User: I have a nanobody designed against a DUF4258 domain-containing protein from Thiothrix.

The target is: MTPHQAKAILNDLASDGQRVFFTRHAEQRMVEREITRMQVLRCLQVGSFEEEPAKDARGNWAMRLRMFTAGEYIRVALAIDEDQHGNLAVIITVI

The starting design is: QVQLVESGGGLVQPRGSLRLSCAASGFTFSRYVMSWYRQAPGKEREMVSTIGLSGNSTNYSDSVKGRFTISRDNAKNTVYLHMNSLKPEDTAVYYCNAFYLNRNPWGQGTQVTVSS

How does it sit?

Reply: It spans a target helix and the neighboring strands and loop. With residues numbered sequentially along each chain, not by an antibody scheme, binder V33 rests against target Q5, A8 and I9 on the helix. Binder M47 and N59 meet target H4, L53 and S54 hydrogen-bond to target D12, and N97 bonds to target Q5. In CDR3, F99 lies against target M1, Q5 and W61, while Y100, L101 and N102 reach target E82, W61 and K55, respectively. Binder R31 touches the loop at target Q84 and G86.

All structures and effects on binding here come from computer modelling of the interface, not from measurement.

User: What does R31K/Y100F do?

Reply: It is a poorer predicted binder, and the model cannot place it reliably. In the parent, R31 in CDR1 hydrogen-bonds to the backbone of target Q84, and Y100 bonds to target E82. Lysine keeps the charge but has a shorter reach, and phenylalanine lacks the hydroxyl. Either difference could matter.

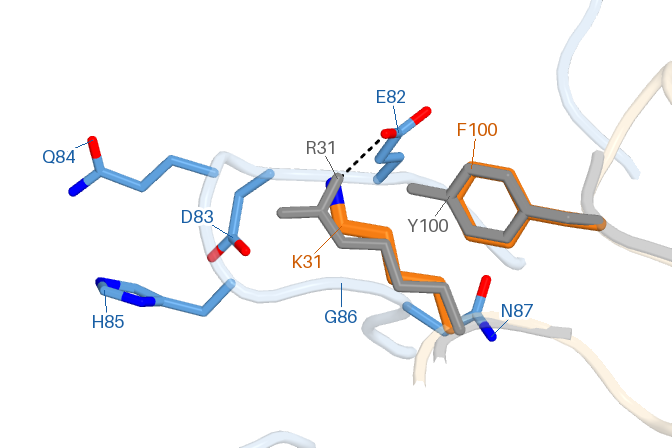
R31K/Y100F near target E82, Q84, G86 and N87, with old side chains gray, new ones orange and target residues blue. The close-ups each come from a single predicted structure, whose polar contacts are dashed; the text counts only contacts that most of the models share.

User: What about F99P?

Reply: F99P ranks lower, with no dependable binding position. Proline removes the aromatic ring that covers target M1, Q5 and W61, and it also constrains the CDR3 backbone. Lost packing and a changed loop shape are both plausible causes.

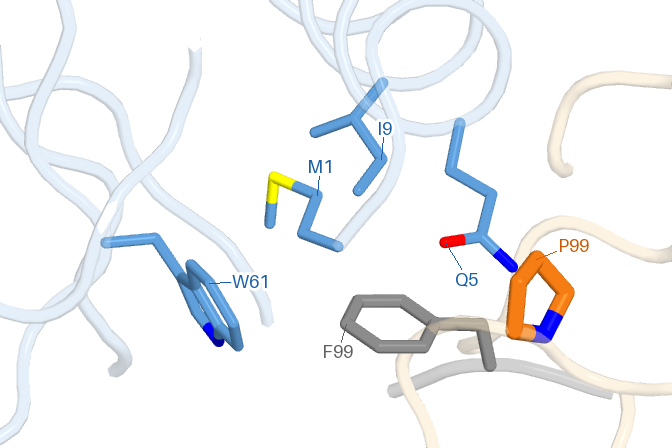
F99P laid onto the parent's pose, with target M1, Q5, I9 and W61.

User: And F99S/L101Y?

Reply: That is a predicted loss, and its placement is uncertain. Small, polar serine gives up the ring at 99. Tyrosine adds bulk where L101 sits against target E82 and bonds through its backbone to target W61. Losing the phenylalanine may be enough, as with proline, but the tyrosine could contribute.

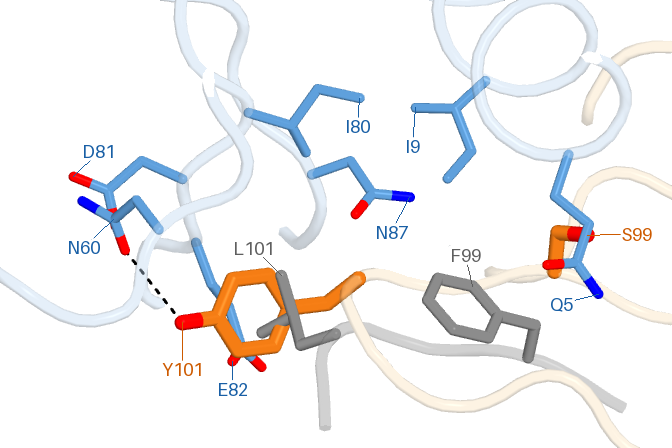
F99S/L101Y among target Q5, I9, N60, I80, E82 and N87.

User: How does N104S fare?

Reply: It ranks about level with the parent and is not kept. N104 in CDR3 only grazes target Q5, and serine makes no consistent contact, so there seems to be little at stake.

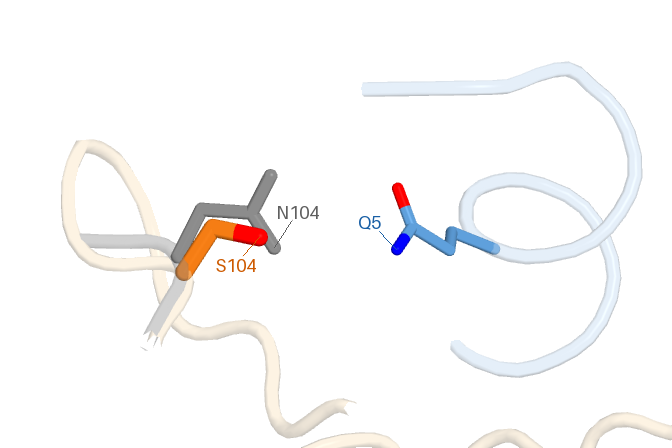
N104S beside target Q5.

User: What happens with L101R/R103N?

Reply: This variant is a far better predicted binder and becomes the parent. R101 keeps leucine's backbone bond to target W61 and its contact with E82. It adds a salt bridge to E82 and hydrogen bonds to target N60 and the backbone of I80. A long, positive side chain suits an acidic site lined with hydrogen-bond acceptors.

Position 103, also in CDR3, has no lasting contact before or after, though it could influence the loop. The gain belongs to the pair, since this comparison cannot separate them.

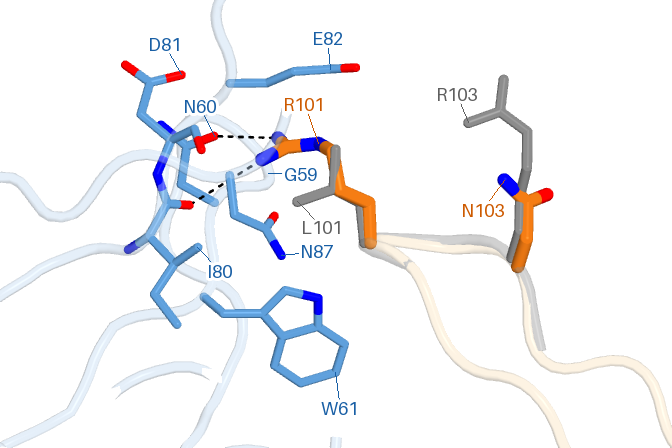
L101R/R103N, with target N60, W61, I80, D81 and E82.

User: What does V33Y/Y100L give?

Reply: A large predicted loss. The compact V33 in CDR1 fits against the target helix, whereas tyrosine reaches target I9, L13, D12 and N87. Leucine at 100 cannot make the old hydrogen bond to target E82 and only brushes it.

The whole nanobody shifts. Binder R31 and Y32 find new contacts, but M47 leaves target H4, and L53 and S54 lose their bonds to target D12. The larger residue at 33 may push the binder off its seat, although the change at 100 could share the blame.

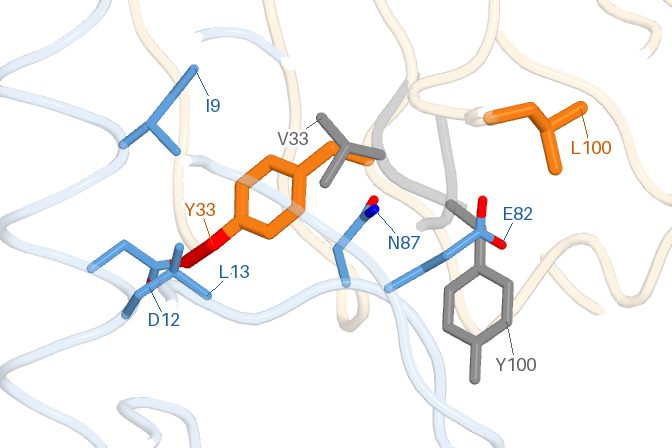
V33Y/Y100L, with the parent laid onto the new pose, near target I9, D12, L13, E82 and N87.

User: How about N59S?

Reply: N59S ranks higher and is carried forward. In CDR2, asparagine hydrogen-bonds to target H4, while the shorter serine hardly reaches it. The contacts do not explain the improvement, but they suggest that this bond is dispensable.

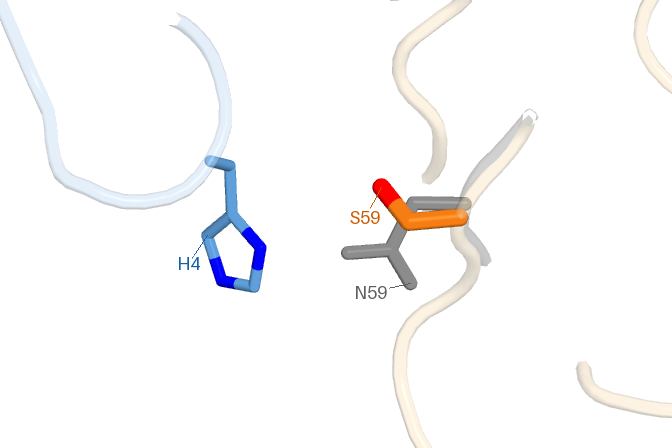
N59S beside target H4.

User: What comes of L53M/N102Q?

Reply: The pair brings a predicted gain, making it the new parent. M53 in CDR2 keeps the backbone bond to target D12 and now nestles against I9 and L13. Methionine's flexible, nonpolar chain plausibly suits this hydrophobic side of the helix. In CDR3, Q102 trades asparagine's bond with target K55 for one with the backbone of G59.

Binder S54 also gains a backbone bond to target D12. Meanwhile, binder R31 loses a salt bridge to target E82, T50 loses contact with H4, and F99 with I9. Neither mutation can be credited alone.

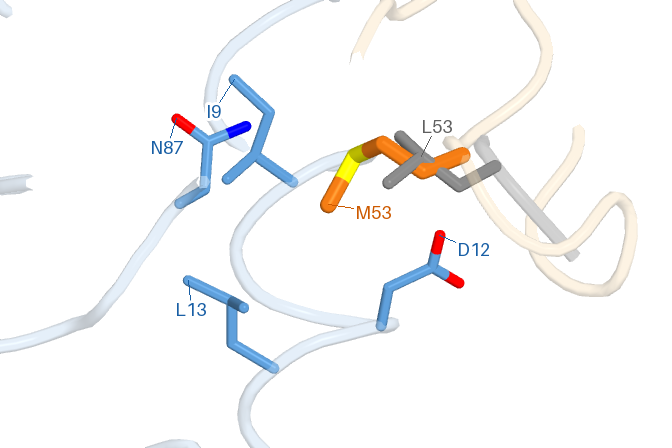
L53M with target I9, D12, L13 and N87.

User: And V33K/S54D?

Reply: It ranks far below the parent, and no convincing arrangement emerges. V33 contacts target Q5 and I9, and S54 in CDR2 bonds to target D12 through both side chain and backbone. Lysine would bring a long, charged chain into a partly nonpolar spot, and aspartate would face another negative charge. Both look unfavorable, but their shares are unknown.

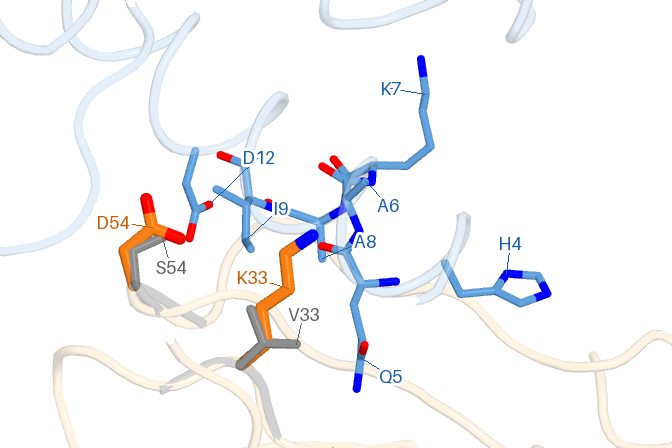
V33K/S54D laid onto the parent's pose, near target Q5, A8, I9 and D12.

User: What is the effect of F99I/R101L?

Reply: The result is a much poorer predicted binder. I99 touches target Q5 and I9 but loses the ring's contacts with M1 and W61. L101 keeps the backbone bond to target W61 and lies against I80, D81 and E82, without arginine's salt bridge or side-chain hydrogen bonds. Binder M53 also comes away from target I9 and L13. From this variant alone, either mutation could be responsible.

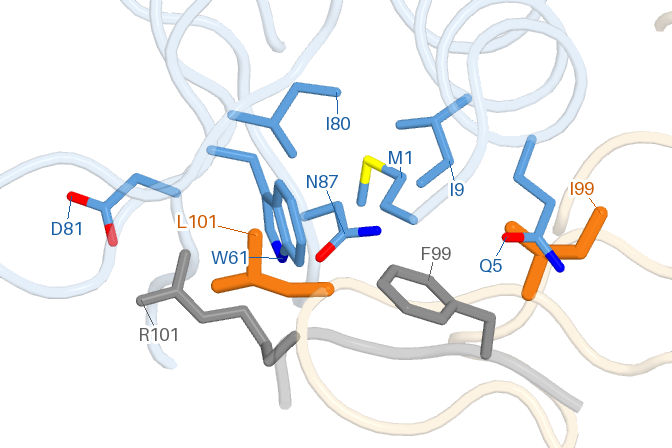
F99I/R101L among target M1, Q5, I9, W61, I80 and D81.

User: What about R101L by itself?

Reply: The predicted binding is essentially unchanged, and the parent keeps R101. Leucine gives up the polar side-chain contacts but retains the backbone bond to target W61 and rests against E82. Binder R31 gains a backbone bond to target N87, and M53 gains contacts with D12 and N87, which may compensate.

This points to F99I as the main cause of the previous loss, so a branched hydrophobic residue seems a poor substitute for the ring. It also cautions against crediting the L101R/R103N gain to the salt bridge, since arginine is replaceable in this parent.

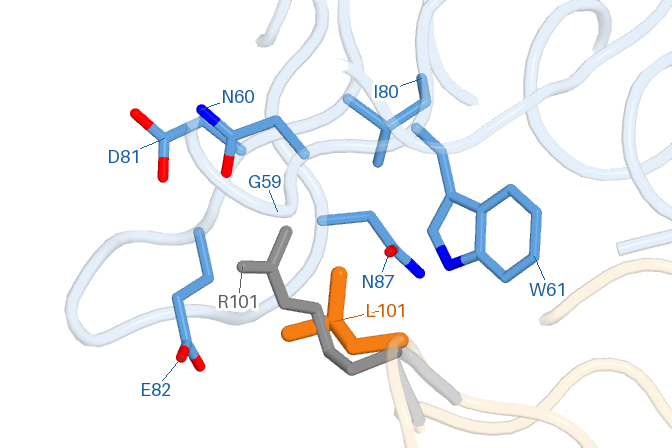
R101L with target G59, N60, W61, I80, D81 and E82.

User: How does G52V do?

Reply: It produces a large predicted loss, and the model finds no trustworthy fit. G52 in CDR2 only skims target A8 and D12, but a glycine with little contact can still matter. There may be no room for a side chain so near the helix, or the loop may need glycine's backbone freedom to position M53 and S54.

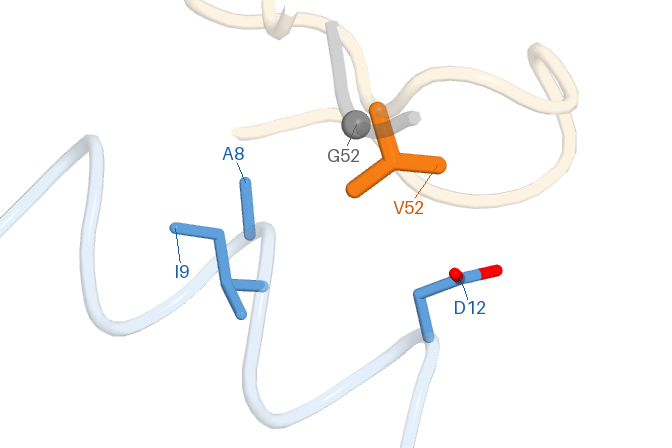
G52V next to target A8, I9 and D12.

User: And S54I/Y100V?

Reply: That variant ranks much lower and cannot be positioned with confidence. Isoleucine removes the serine hydroxyl that bonds to target D12. Valine removes the tyrosine that bonds to target E82 and lies along G86 and N87. Each replaces a hydrogen-bond donor with a nonpolar group beside an acid, so either could be costly.

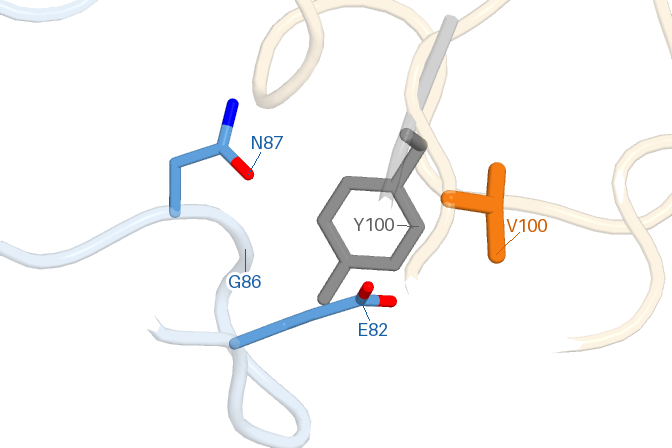
Y100V near target E82, G86 and N87.

User: What does R31N/G52W do?

Reply: It is a far poorer predicted binder, again without a reliable placement. Asparagine is probably too short to reproduce R31's bond to the backbone of target Q84. Tryptophan puts a very large ring where glycine approaches target A8 and D12. Since valine there is already damaging, G52W may suffice, which leaves the effect of R31N unclear.

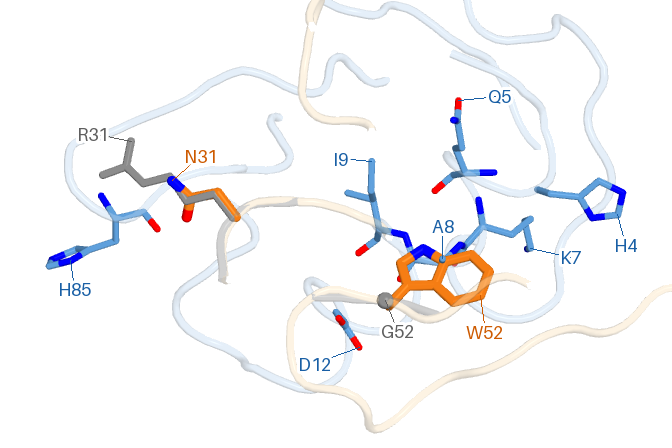
R31N/G52W laid onto the parent's pose, near target A8, I9, D12 and H85.

User: How does R101L/N104S compare?

Reply: It roughly ties with the parent and is not adopted. L101 again keeps its backbone bond to target W61 and its contact with E82, with the same added contacts from binder R31 and M53. S104 loses only a faint touch on target Q5. This agrees with each mutation being neutral separately.

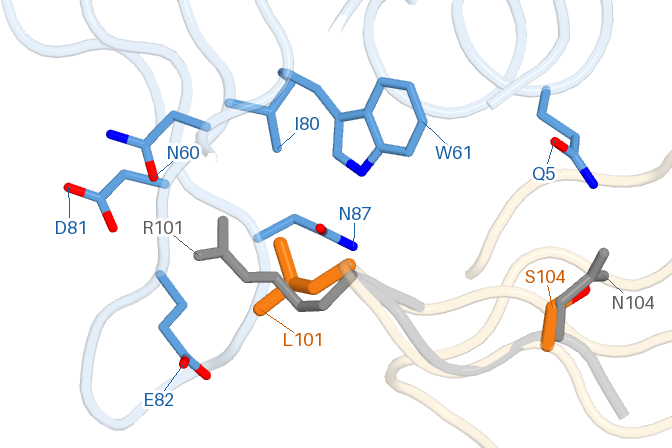
R101L/N104S with target Q5, N60, W61, I80 and E82.

User: What about V33R/F99Y?

Reply: The predicted loss is large, and the binding position is unresolved. Arginine brings bulk and charge to valine's spot against target Q5 and I9. Tyrosine keeps the ring at 99 but adds a hydroxyl near target M1 and W61. Crowding at 33 would fit the other variants there, but each has a second mutation, so tyrosine is not cleared.

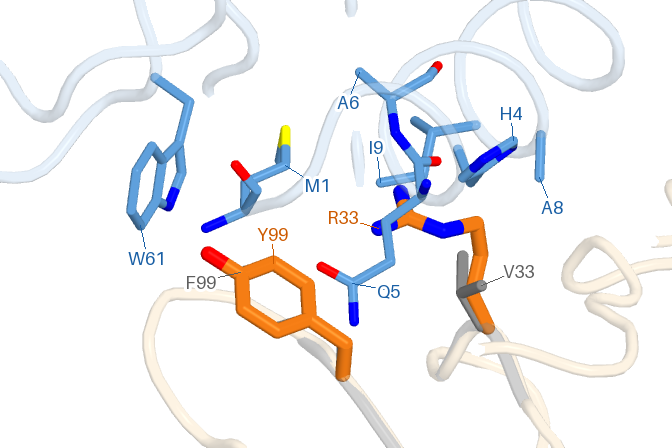
V33R/F99Y laid onto the parent's pose, near target M1, Q5, A8, I9 and W61.

User: Which design comes out on top, and what does this target want?

Reply: The best carries L53M/N59S/L101R/N102Q/R103N. It is a far better predicted binder than the starting design, and its interface is modelled with confidence.

Its sequence is: QVQLVESGGGLVQPRGSLRLSCAASGFTFSRYVMSWYRQAPGKEREMVSTIGMSGNSTSYSDSVKGRFTISRDNAKNTVYLHMNSLKPEDTAVYYCNAFYRQNNPWGQGTQVTVSS

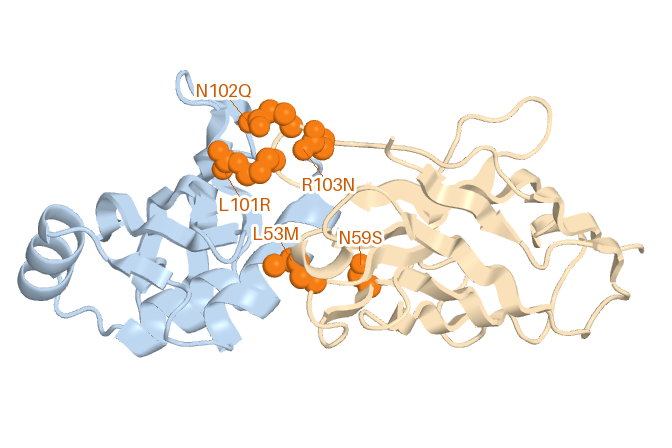
The whole final complex, with the target pale blue, the binder pale orange and side chains that differ from the start as orange spheres.

Along the target helix, the predictions favor a compact nonpolar residue at binder 33, glycine at 52, methionine at 53 against target I9 and L13, and serine at 54 to bond with target D12. Serine is preferred to asparagine at 59, while binder M47 and N97 keep their contacts with target H4 and Q5.

In CDR3, they favor phenylalanine at 99 against target M1, Q5 and W61, and tyrosine at 100 bonding to target E82. Position 101 takes arginine or leucine, both keeping the backbone bond to target W61. Q102 reaches the backbone of target G59, and binder R31 that of Q84.

The clearest things to avoid are a side chain at 52 and loss of the ring at 99. Bulk or charge at 33, an acidic or nonpolar residue at 54, and replacing R31 or Y100 also look unfavorable, though that evidence comes only from paired mutations.